Engineer: The target is a DUF4873 domain-containing protein from Actinomycetes, and the starting design is a 65-residue minibinder.
Target sequence: MSDHEPAHDHDDDAGGYTGPATITVGGRRPVEANVQLIGHFDPIAGRYQWQGRIRGLKAVSDPADPPVAEGTEVRISTPHGAGEGTLSAEDAFGGHVVRGVSAPPFAQLPDDVDR
Starting binder sequence: RRRYRRYLRRRLKNLYNMFYWIFDDFLEFAAKSSDEESIEELIERFIIEYRYFIYKIKKIKKELN

Backbone model:
Amino acid sequence: MSDHEPAHDHDDDAGGYTGPATITVGGRRPVEANVQLIGHFDPIAGRYQWQGRIRGLKAVSDPADPPVAEGTEVRISTPHGAGEGTLSAEDAFGGHVVRGVSAPPFAQLPDDVDR
Amino acid sequence: RRRYRRYLRRRLKNLYNMFYWIFDDFLEFAAKSSDEESIEELIERFIIEYRYFIYKIKKIKKELN
């Protein structure tokens, strides 16, 4: 089966988080929005890299706030932790890509031990 | 090294998951659309995102093979 990906015996082999989060764009007031976050360990950089997408940020933001500019700083807090990153401008589907710059706001998966 | 190839495979898996996020949003917007011109615009936007993901996926697969 060419596209068959067996799960590891451990329950959680995905590094990420999908669900509600507290979003702080720059110095703005925190808001609640759904996020989709995912990451992986980068052995070249020697650190965990993560990225994701925030859905519906405009709808929960103050209408007086300016549109989010490409590269705007963001802090994301989930039940599993907090992290910082930068946001893209809004995409065609109302989302913002986040590129992580800190440790991820979710539990990191260890690298495999069979090397 | 085998560690580097595992890293590249994880990047591919992450790209596939990110593509699914955009695809789900496209489906949600399309379901709410009430006219054919709006759906055509959504399809054009989705094609742009699709080509970006295909480009990134092909780059990583080239490094794996």
């Amino acid at each position: 089966m060419s596209d068959h990906e067996p799960a590891h015996d451990h329950d959680d082999d995905a590094g990420g988080y999908t669900g509600p989060a507290t979003i702080t764009v720059g110095g703005r007031r925190p808001v609640e929005a759904n996020v989709q976050l995912i990451g992986h360990f980068d052995p070249i950089a020697g650190r965990y890299q993560w990225q994701g997408r925030i859905r519906g940020l405009k709808a929960v933001s103050d209408p007086a706030d300016p549109p989010v500019a490409e590269g705007t700083e963001v802090r994301i807090s989930t039940p599993h932790g907090a992290g910082e990153g930068t946001l893209s401008a809004e995409d065609a589907f109302g989302g913002h890509v986040v590129r992580g710059v800190s440790a991820p706001p979710f539990a990191q998966l260890p690298d495999d031990v069979d090397r | 090294r085998r560690r580097y190839r595992r890293y590249l495979r994880r990047r591919l898996k992450n790209l596939y998951n990110m593509f699914y996020w955009i695809f789900d949003d496209f489906l949600e917007f399309a379901a709410k659309s009430s006219d054919e011109e709006s759906i055509e615009e959504l399809i054009e936007r989705f094609i742009i995102e699709y080509r970006y993901f295909i480009y990134k996926i092909k780059k990583i697969k080239k490094e794996l093979n």
What is known about this target, and where does the binder sit?

Analyst: DUF marks a domain of unknown function, so the surface itself has to guide us. The site combines strand residues, including Gln36, Ile38, His40, Asp42, Arg53 and Arg55, with loops that carry Pro43, Ile44, Ala92, Phe93 and a group of aspartates near the C-terminus. It is therefore part greasy, part charged. The binder's helix 1 supplies most of the contacts, and helix 2 adds a few near Phe93. Both the structures and the verdicts on binding here are computed from predicted models, not measured.

Engineer: The starting design is the first incumbent. What do R6I and N17H do to it, both in helix 1?

Analyst: Together they are predicted to be neutral, and the incumbent stays. Binder Arg6 only grazes target Asp111, Asp112 and Asp114, and Ile6 has no lasting contact. His17 keeps Asn17's packing on target Ile38, while binder Arg45 gains contact with Phe93. Little of substance is exchanged, which may be why the result is flat.

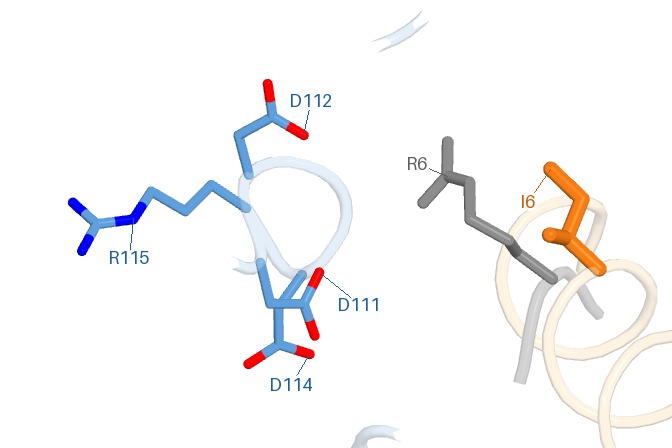
Close-up of R6I, with the old side chain gray, the new one orange, and target residues Asp111, Asp112, Asp114 and Arg115 blue. Dashes in these pictures mark polar contacts in a single prediction; the text goes by what most predictions agree on, which may be fewer bonds.

Engineer: Next, R3Q with R10Y, also in helix 1?

Analyst: That mutant is tolerated in the prediction, level with the incumbent, which remains. Arg3 has only a loose touch on target Pro43 and Arg115, and Gln3 loses it. Tyr10 still packs on target His40, as Arg10 does, and adds Asp13 and Ala14. The binder also shifts, so the contacts cannot be compared one for one.

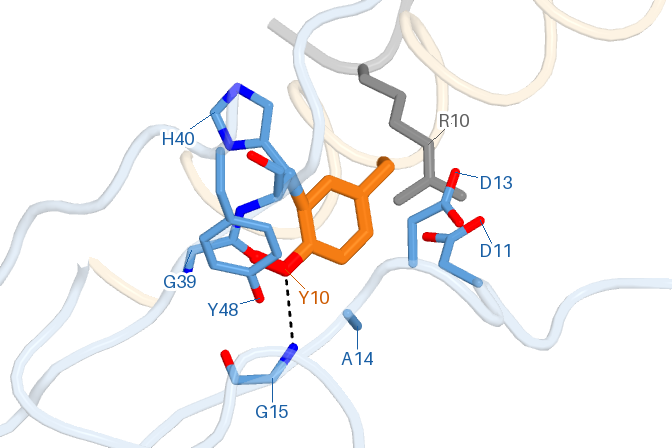
Close-up of R10Y near target residues Asp13, Ala14, Gly39 and His40.

Engineer: What about four helix 1 substitutions at once: Y4F, Y7I, N14R and F29L?

Analyst: The predicted effect is negative, so the incumbent is kept. In it, Tyr7 packs on target His40, Asp42 and Pro43, Asn14 hydrogen-bonds to His40 and the backbone of Gly39, Phe29 packs on Phe93, and Tyr4 brushes Ile44. The mutant gives no reliable binding pose, so its new contacts cannot be read. Losing polar groups at 7 and 14 may hurt, but the four changes are not separated.

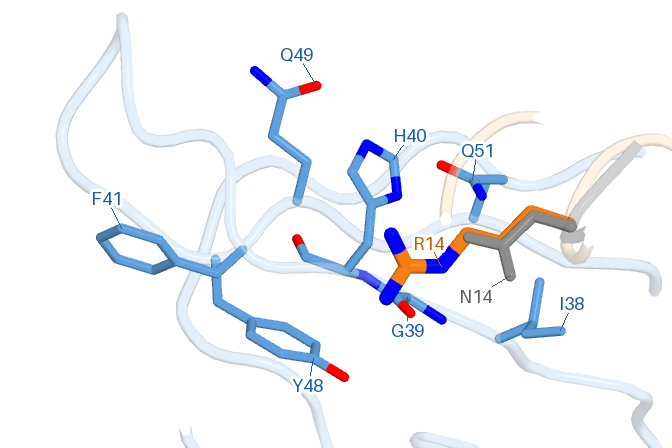
Close-up of N14R, laid onto the earlier design's pose, with target residues Ile38, Gly39, His40 and Gln51.

Engineer: And R2K, M18F and E28Q in helix 1, with E49I in helix 2?

Analyst: This one comes out behind in the prediction; the incumbent stands. Glu28 forms a salt bridge with target Arg55, Met18 packs on Gln51, Glu49 sits loosely by Asp91 and Phe93, and Arg2 has no steady contact. Neutral Gln28 cannot keep that charge pairing, a plausible part of the loss. The model is too uncertain to show more.

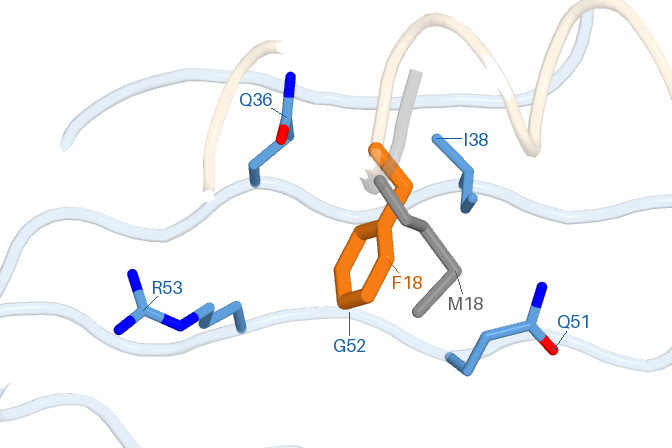
Close-up of M18F with target residues Gln36, Ile38, Gln51, Gly52 and Arg53.

Engineer: Now a single substitution, Y7F?

Analyst: It is predicted to be neutral, and the incumbent is unchanged. Phe7 packs on the same target residues as Tyr7: His40, Asp42 and Pro43. Asn14's hydrogen bond to the backbone of Gly39 disappears, without a visible penalty. The shared aromatic ring probably accounts for the similarity.

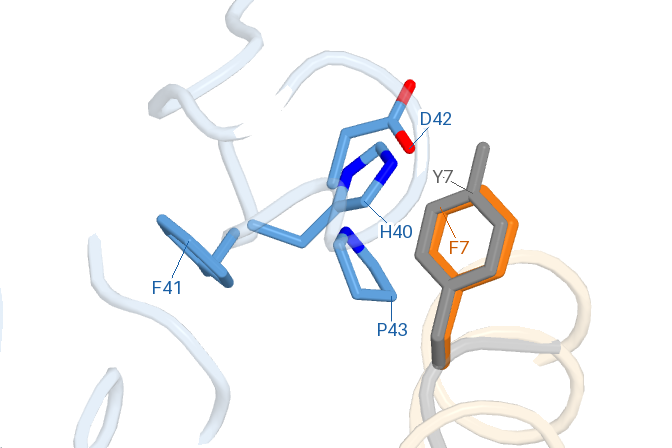
Close-up of Y7F with target residues His40, Phe41, Asp42 and Pro43.

Engineer: Then R6E, D25N, F26H and F29E, all in helix 1?

Analyst: The combination is predicted to be deleterious, leaving the incumbent in place. Asp25 bridges target Arg53 and Arg55, and Phe26 and Phe29 pack on Phe93. The changes remove a negative charge there and make two greasy positions more polar, while Glu6 puts a negative charge near target aspartates. Any of these could contribute; with no dependable pose, none can be singled out.

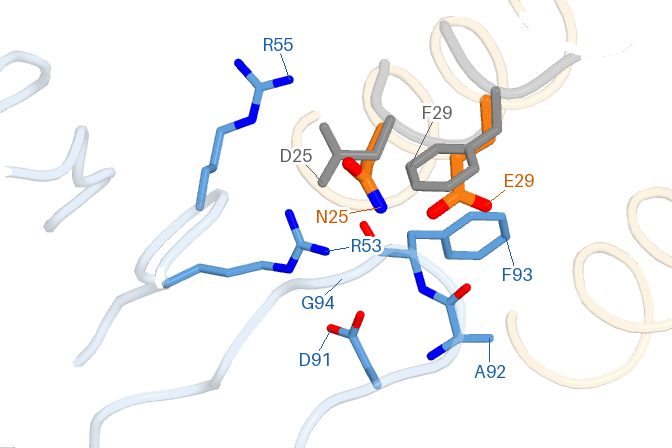
Close-up of D25N and F29E, laid onto the earlier design's pose, with target residues Arg53, Arg55, Ala92 and Phe93.

Engineer: How does R3T fare alone?

Analyst: As a single change it is tolerated in the prediction, no better and no worse than the incumbent, which carries on. Arg3's slight contact with target Pro43 and Arg115 is gone in Thr3. So weak a contact probably contributes little.

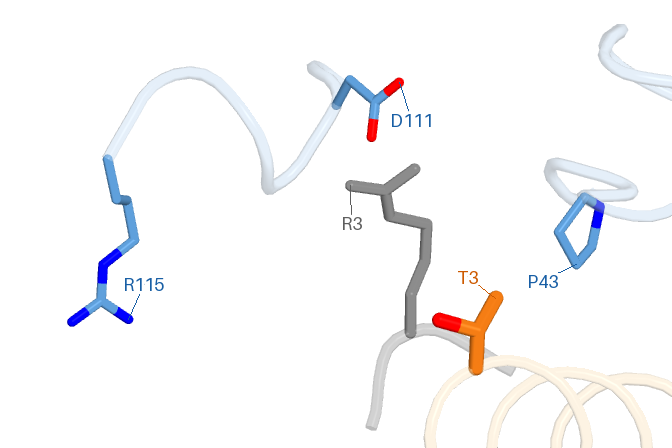
Close-up of R3T with target residues Pro43, Asp111 and Arg115.

Engineer: R6M in helix 1, together with E49D in helix 2?

Analyst: The mutant is inferior by the score, and the incumbent holds. Arg6 and Glu49 both have marginal contacts, the first with the target's C-terminal aspartates and the second with Asp91 and Phe93. The mutant's placement is unreliable, and such thin contacts do not explain the drop.

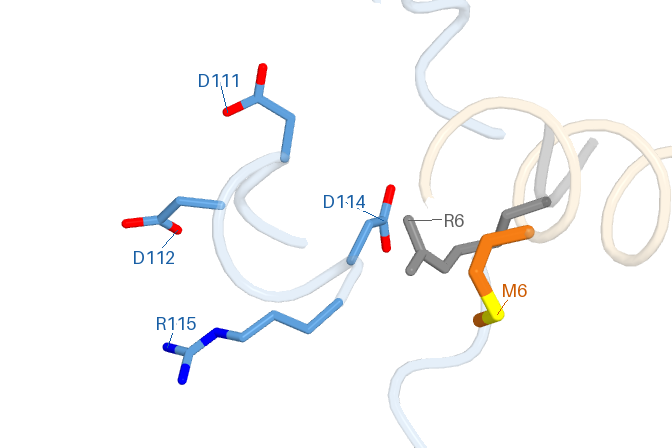
Close-up of R6M with target residues Asp111, Asp112, Asp114 and Arg115.

Engineer: E28Q again, now with F46Y in helix 2?

Analyst: Once more the predicted effect is negative, with no change of incumbent. Glu28's salt bridge with target Arg55 is again at stake, while Phe46 only skims Phe93. Loss of charge at 28 fits both mutants that carry E28Q, but neither tests it alone, and the pose is again unsettled.

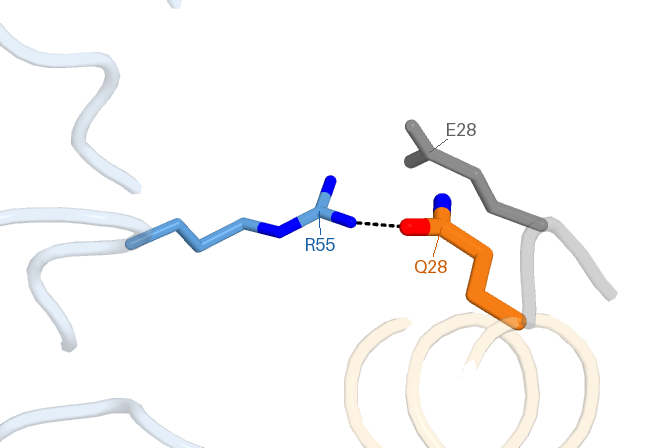
Close-up of E28Q beside target residue Arg55.

Engineer: What happens with R10K and F26V, both in helix 1?

Analyst: The pair is predicted to be damaging, and the incumbent remains. Arg10 packs on target His40 and Phe26 on Phe93. Lysine keeps the positive charge, whereas valine gives up an aromatic ring, so position 26 is a reasonable suspect but not a proven one. No trustworthy pose is available to check.

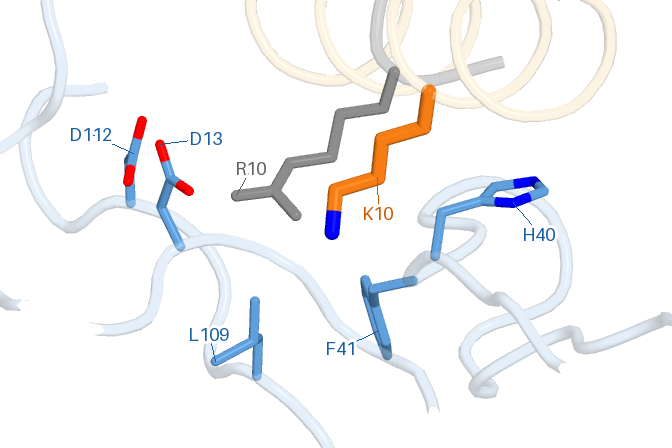
Close-up of R10K, laid onto the earlier design's pose, with target residues Asp13, His40, Phe41 and Asp112.

Engineer: R3H, Y4F and K13H in helix 1, plus E49K in helix 2?

Analyst: This mutant falls behind in the prediction; the incumbent survives. All four original side chains touch the target only lightly: Arg3 at Pro43 and Arg115, Tyr4 at Ile44, Lys13 at Asp13, and Glu49 at Asp91 and Phe93. The modelled complex is not well defined, and these contacts do not explain the loss.

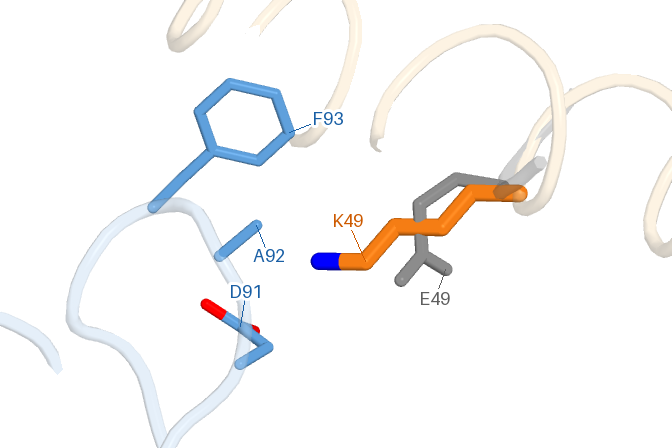
Close-up of E49K, laid onto the earlier design's pose, with target residues Asp91, Ala92 and Phe93.

Engineer: I22V in helix 1 with R45A in helix 2?

Analyst: The pair is superior by the score, by a large margin, and becomes the new incumbent. Val22 keeps Ile22's packing on target Phe93 but loses Arg53. Ala45 has only light contact with Ala92 and Phe93, where Arg45 packed on Ala92. Smaller side chains may suit this spot, though the contact list shows no obvious gain and the two effects are not separated.

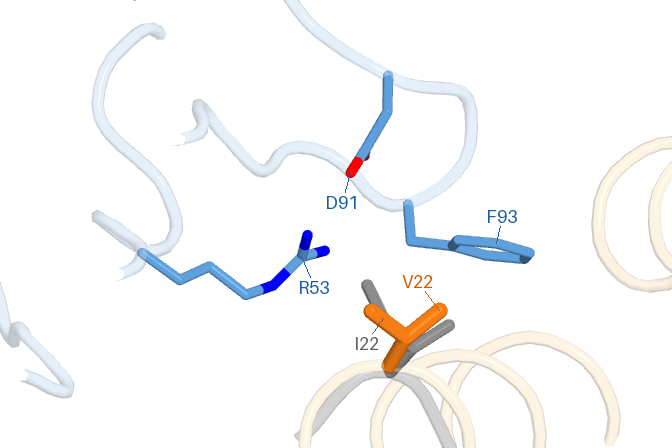
Close-up of I22V with target residues Arg53, Asp91 and Phe93.

Engineer: On that new incumbent, what does N14V do?

Analyst: Alone, it is predicted to be neutral, so the incumbent is retained. Val14 still packs on target Ile38 but gives up Asn14's hydrogen bond to the backbone of Gly39. Valine's better match to a greasy neighbour may offset that loss.

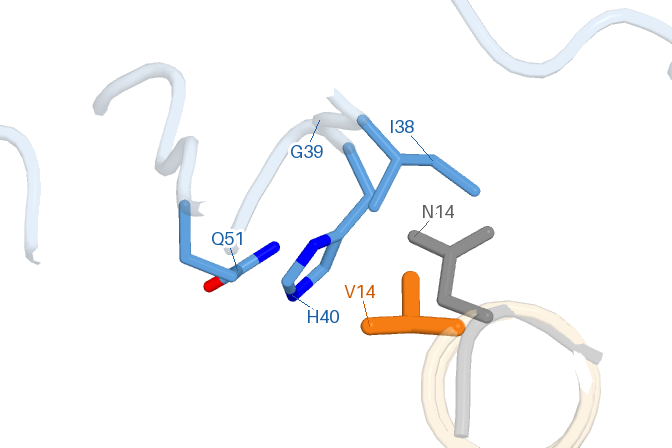
Close-up of N14V with target residues Ile38, Gly39, His40 and Gln51.

Engineer: And E28K by itself?

Analyst: That substitution is predicted to be deleterious, and the incumbent stays. Glu28's salt bridge with target Arg55 is replaced by a lysine of like charge close to the same arginine. Repulsion is the likely reason, and here no other change clouds the reading.

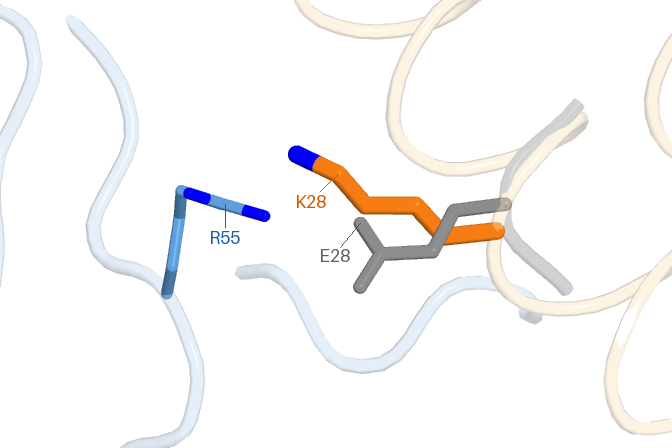
Close-up of E28K beside target residue Arg55.

Engineer: Y7K, K13H, D25Q and F29I together, all in helix 1?

Analyst: The mutant is predicted to be strongly damaging; the incumbent is untouched. In this incumbent Tyr7 also hydrogen-bonds to target Asp42, Asp25 bridges Arg53 and Arg55, Phe29 packs on Phe93, and Lys13 just reaches Asp12. Removing the charge at 25 may matter, but the changes come bundled and the model offers no clear pose.

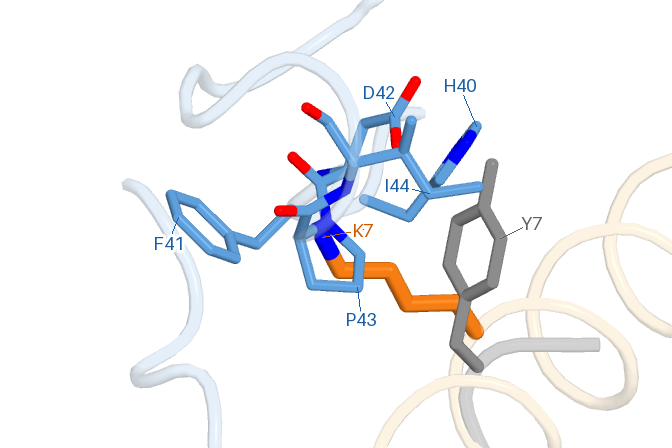
Close-up of Y7K, laid onto the earlier design's pose, with target residues His40, Asp42, Pro43 and Ile44.

Engineer: What of Y7R alone?

Analyst: It comes out far behind in the prediction, so the incumbent continues. Tyr7's packing on target His40, Asp42 and Pro43, and its hydrogen bond to Asp42, can no longer be traced in a believable pose. An arginine near an aspartate looks reasonable on charge, so the contacts do not explain the fall.

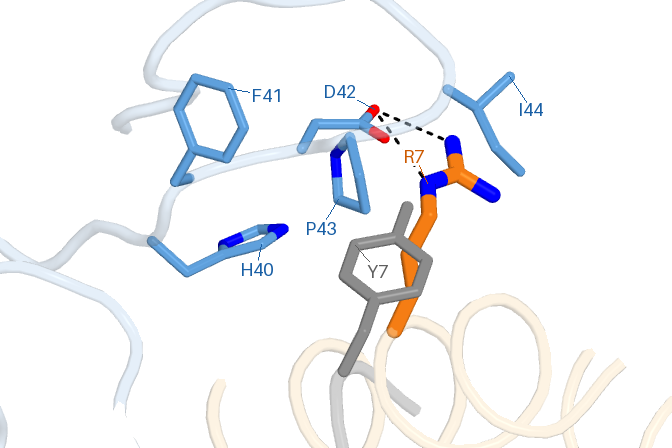
Close-up of Y7R with target residues His40, Asp42, Pro43 and Ile44.

Engineer: R6I, R9Q, N14V and N17H, all in helix 1?

Analyst: The set is predicted to be beneficial and becomes the incumbent. Ile6 now packs on target Pro43 and Val113, Val14 on Gln51, and His17 still on Ile38; residue 9 has no steady contact before or after. The binder shifts, so Tyr7 trades His40 for Ile44 and Arg10 gains a hydrogen bond to the backbone of Phe41. Added greasy contact at 6 may help, but the credit belongs to the set: N14V alone, and R6I with N17H, were neutral in earlier backgrounds.

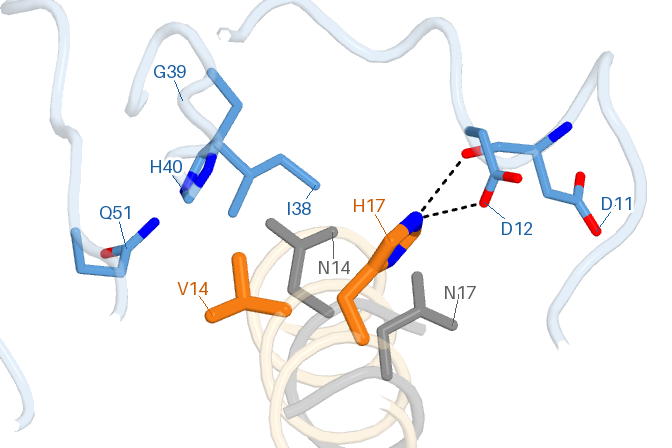
Close-up of N14V and N17H with target residues Ile38, Gly39, His40 and Gln51.

Engineer: On this incumbent, Y4L with R10Y?

Analyst: The predicted effect is strongly negative, and the incumbent is kept. Tyr10 holds the packing on target His40 but loses Arg10's hydrogen bond to the backbone of Phe41 and its salt bridge with Asp111. Leu4 barely reaches Ile44, where Tyr4 packed. Loss of the charge pairing is a likely contributor; R10Y was part of a neutral pair when Arg10 only packed on His40.

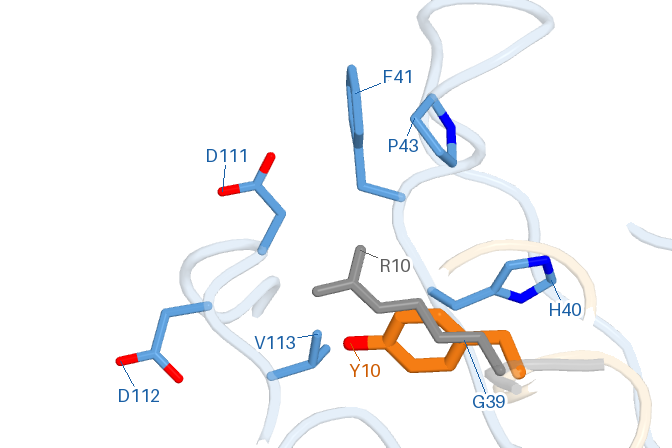
Close-up of R10Y with target residues His40, Phe41, Asp111 and Asp112.

Engineer: And Y7R, tried on this incumbent?

Analyst: Here it is predicted to be advantageous, and the mutant becomes the incumbent. Arg7 forms a salt bridge with target Asp42 and keeps packing on Ile44, while Tyr7's contact with Pro43 goes. Opposite charges probably help. The same substitution scored far worse before the preceding set of four, so its value depends on context, for reasons the contacts do not reveal.

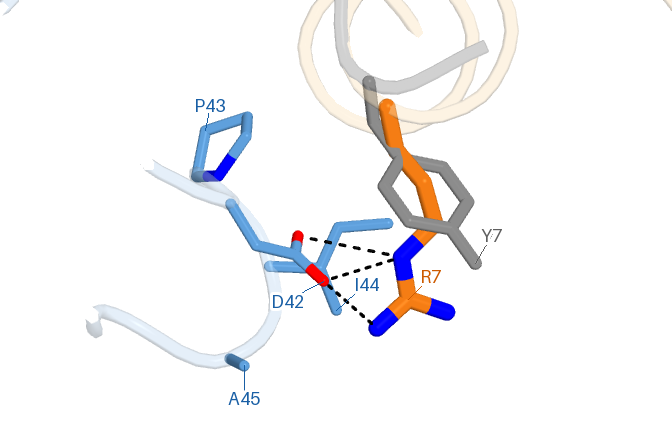
Close-up of Y7R with target residues Asp42, Pro43, Ile44 and Ala45.

Engineer: Which design ends up best overall?

Analyst: This last mutant does, predicted to be far superior to the starting design. It carries R6I, Y7R, R9Q, N14V, N17H, I22V and R45A.
Final binder sequence: RRRYRIRLQRRLKVLYHMFYWVFDDFLEFAAKSSDEESIEELIEAFIIEYRYFIYKIKKIKKELN

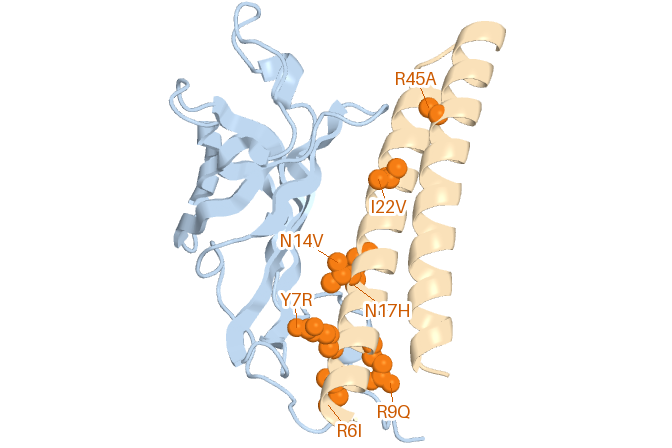
The whole final complex, target pale blue and binder pale orange, with side chains that differ from the start as orange spheres.

Engineer: So what does this target want from a binder?

Analyst: The predictions favor a helix 1 that matches the site's mixed character. Toward its end, they favor acids facing target Arg53 and Arg55: Asp25 and Glu28. A lysine at 28 is the clearest thing to avoid; neutral replacements at either position appear only in losing combinations. Phe26 and Phe29 offer aromatic packing on Phe93, and every mutant that changes them does worse, though always alongside other changes. A small Val22 with Ala45 is favored nearby as a pair.

In the middle, Trp21 spans Gln36, Leu37, Ile38 and Arg53 in the final model but was never varied, so its importance is untested. Val14 and His17 are compatible with Ile38. Near the start, Arg10 is worth keeping once it pairs with Asp111, and Ile6 can pack on Pro43. Position 7 calls for the most care: Tyr and Phe are equivalent in the original design, while Arg is favored only in the later background. A substitution that fails in one background may therefore merit another look after the binder has shifted.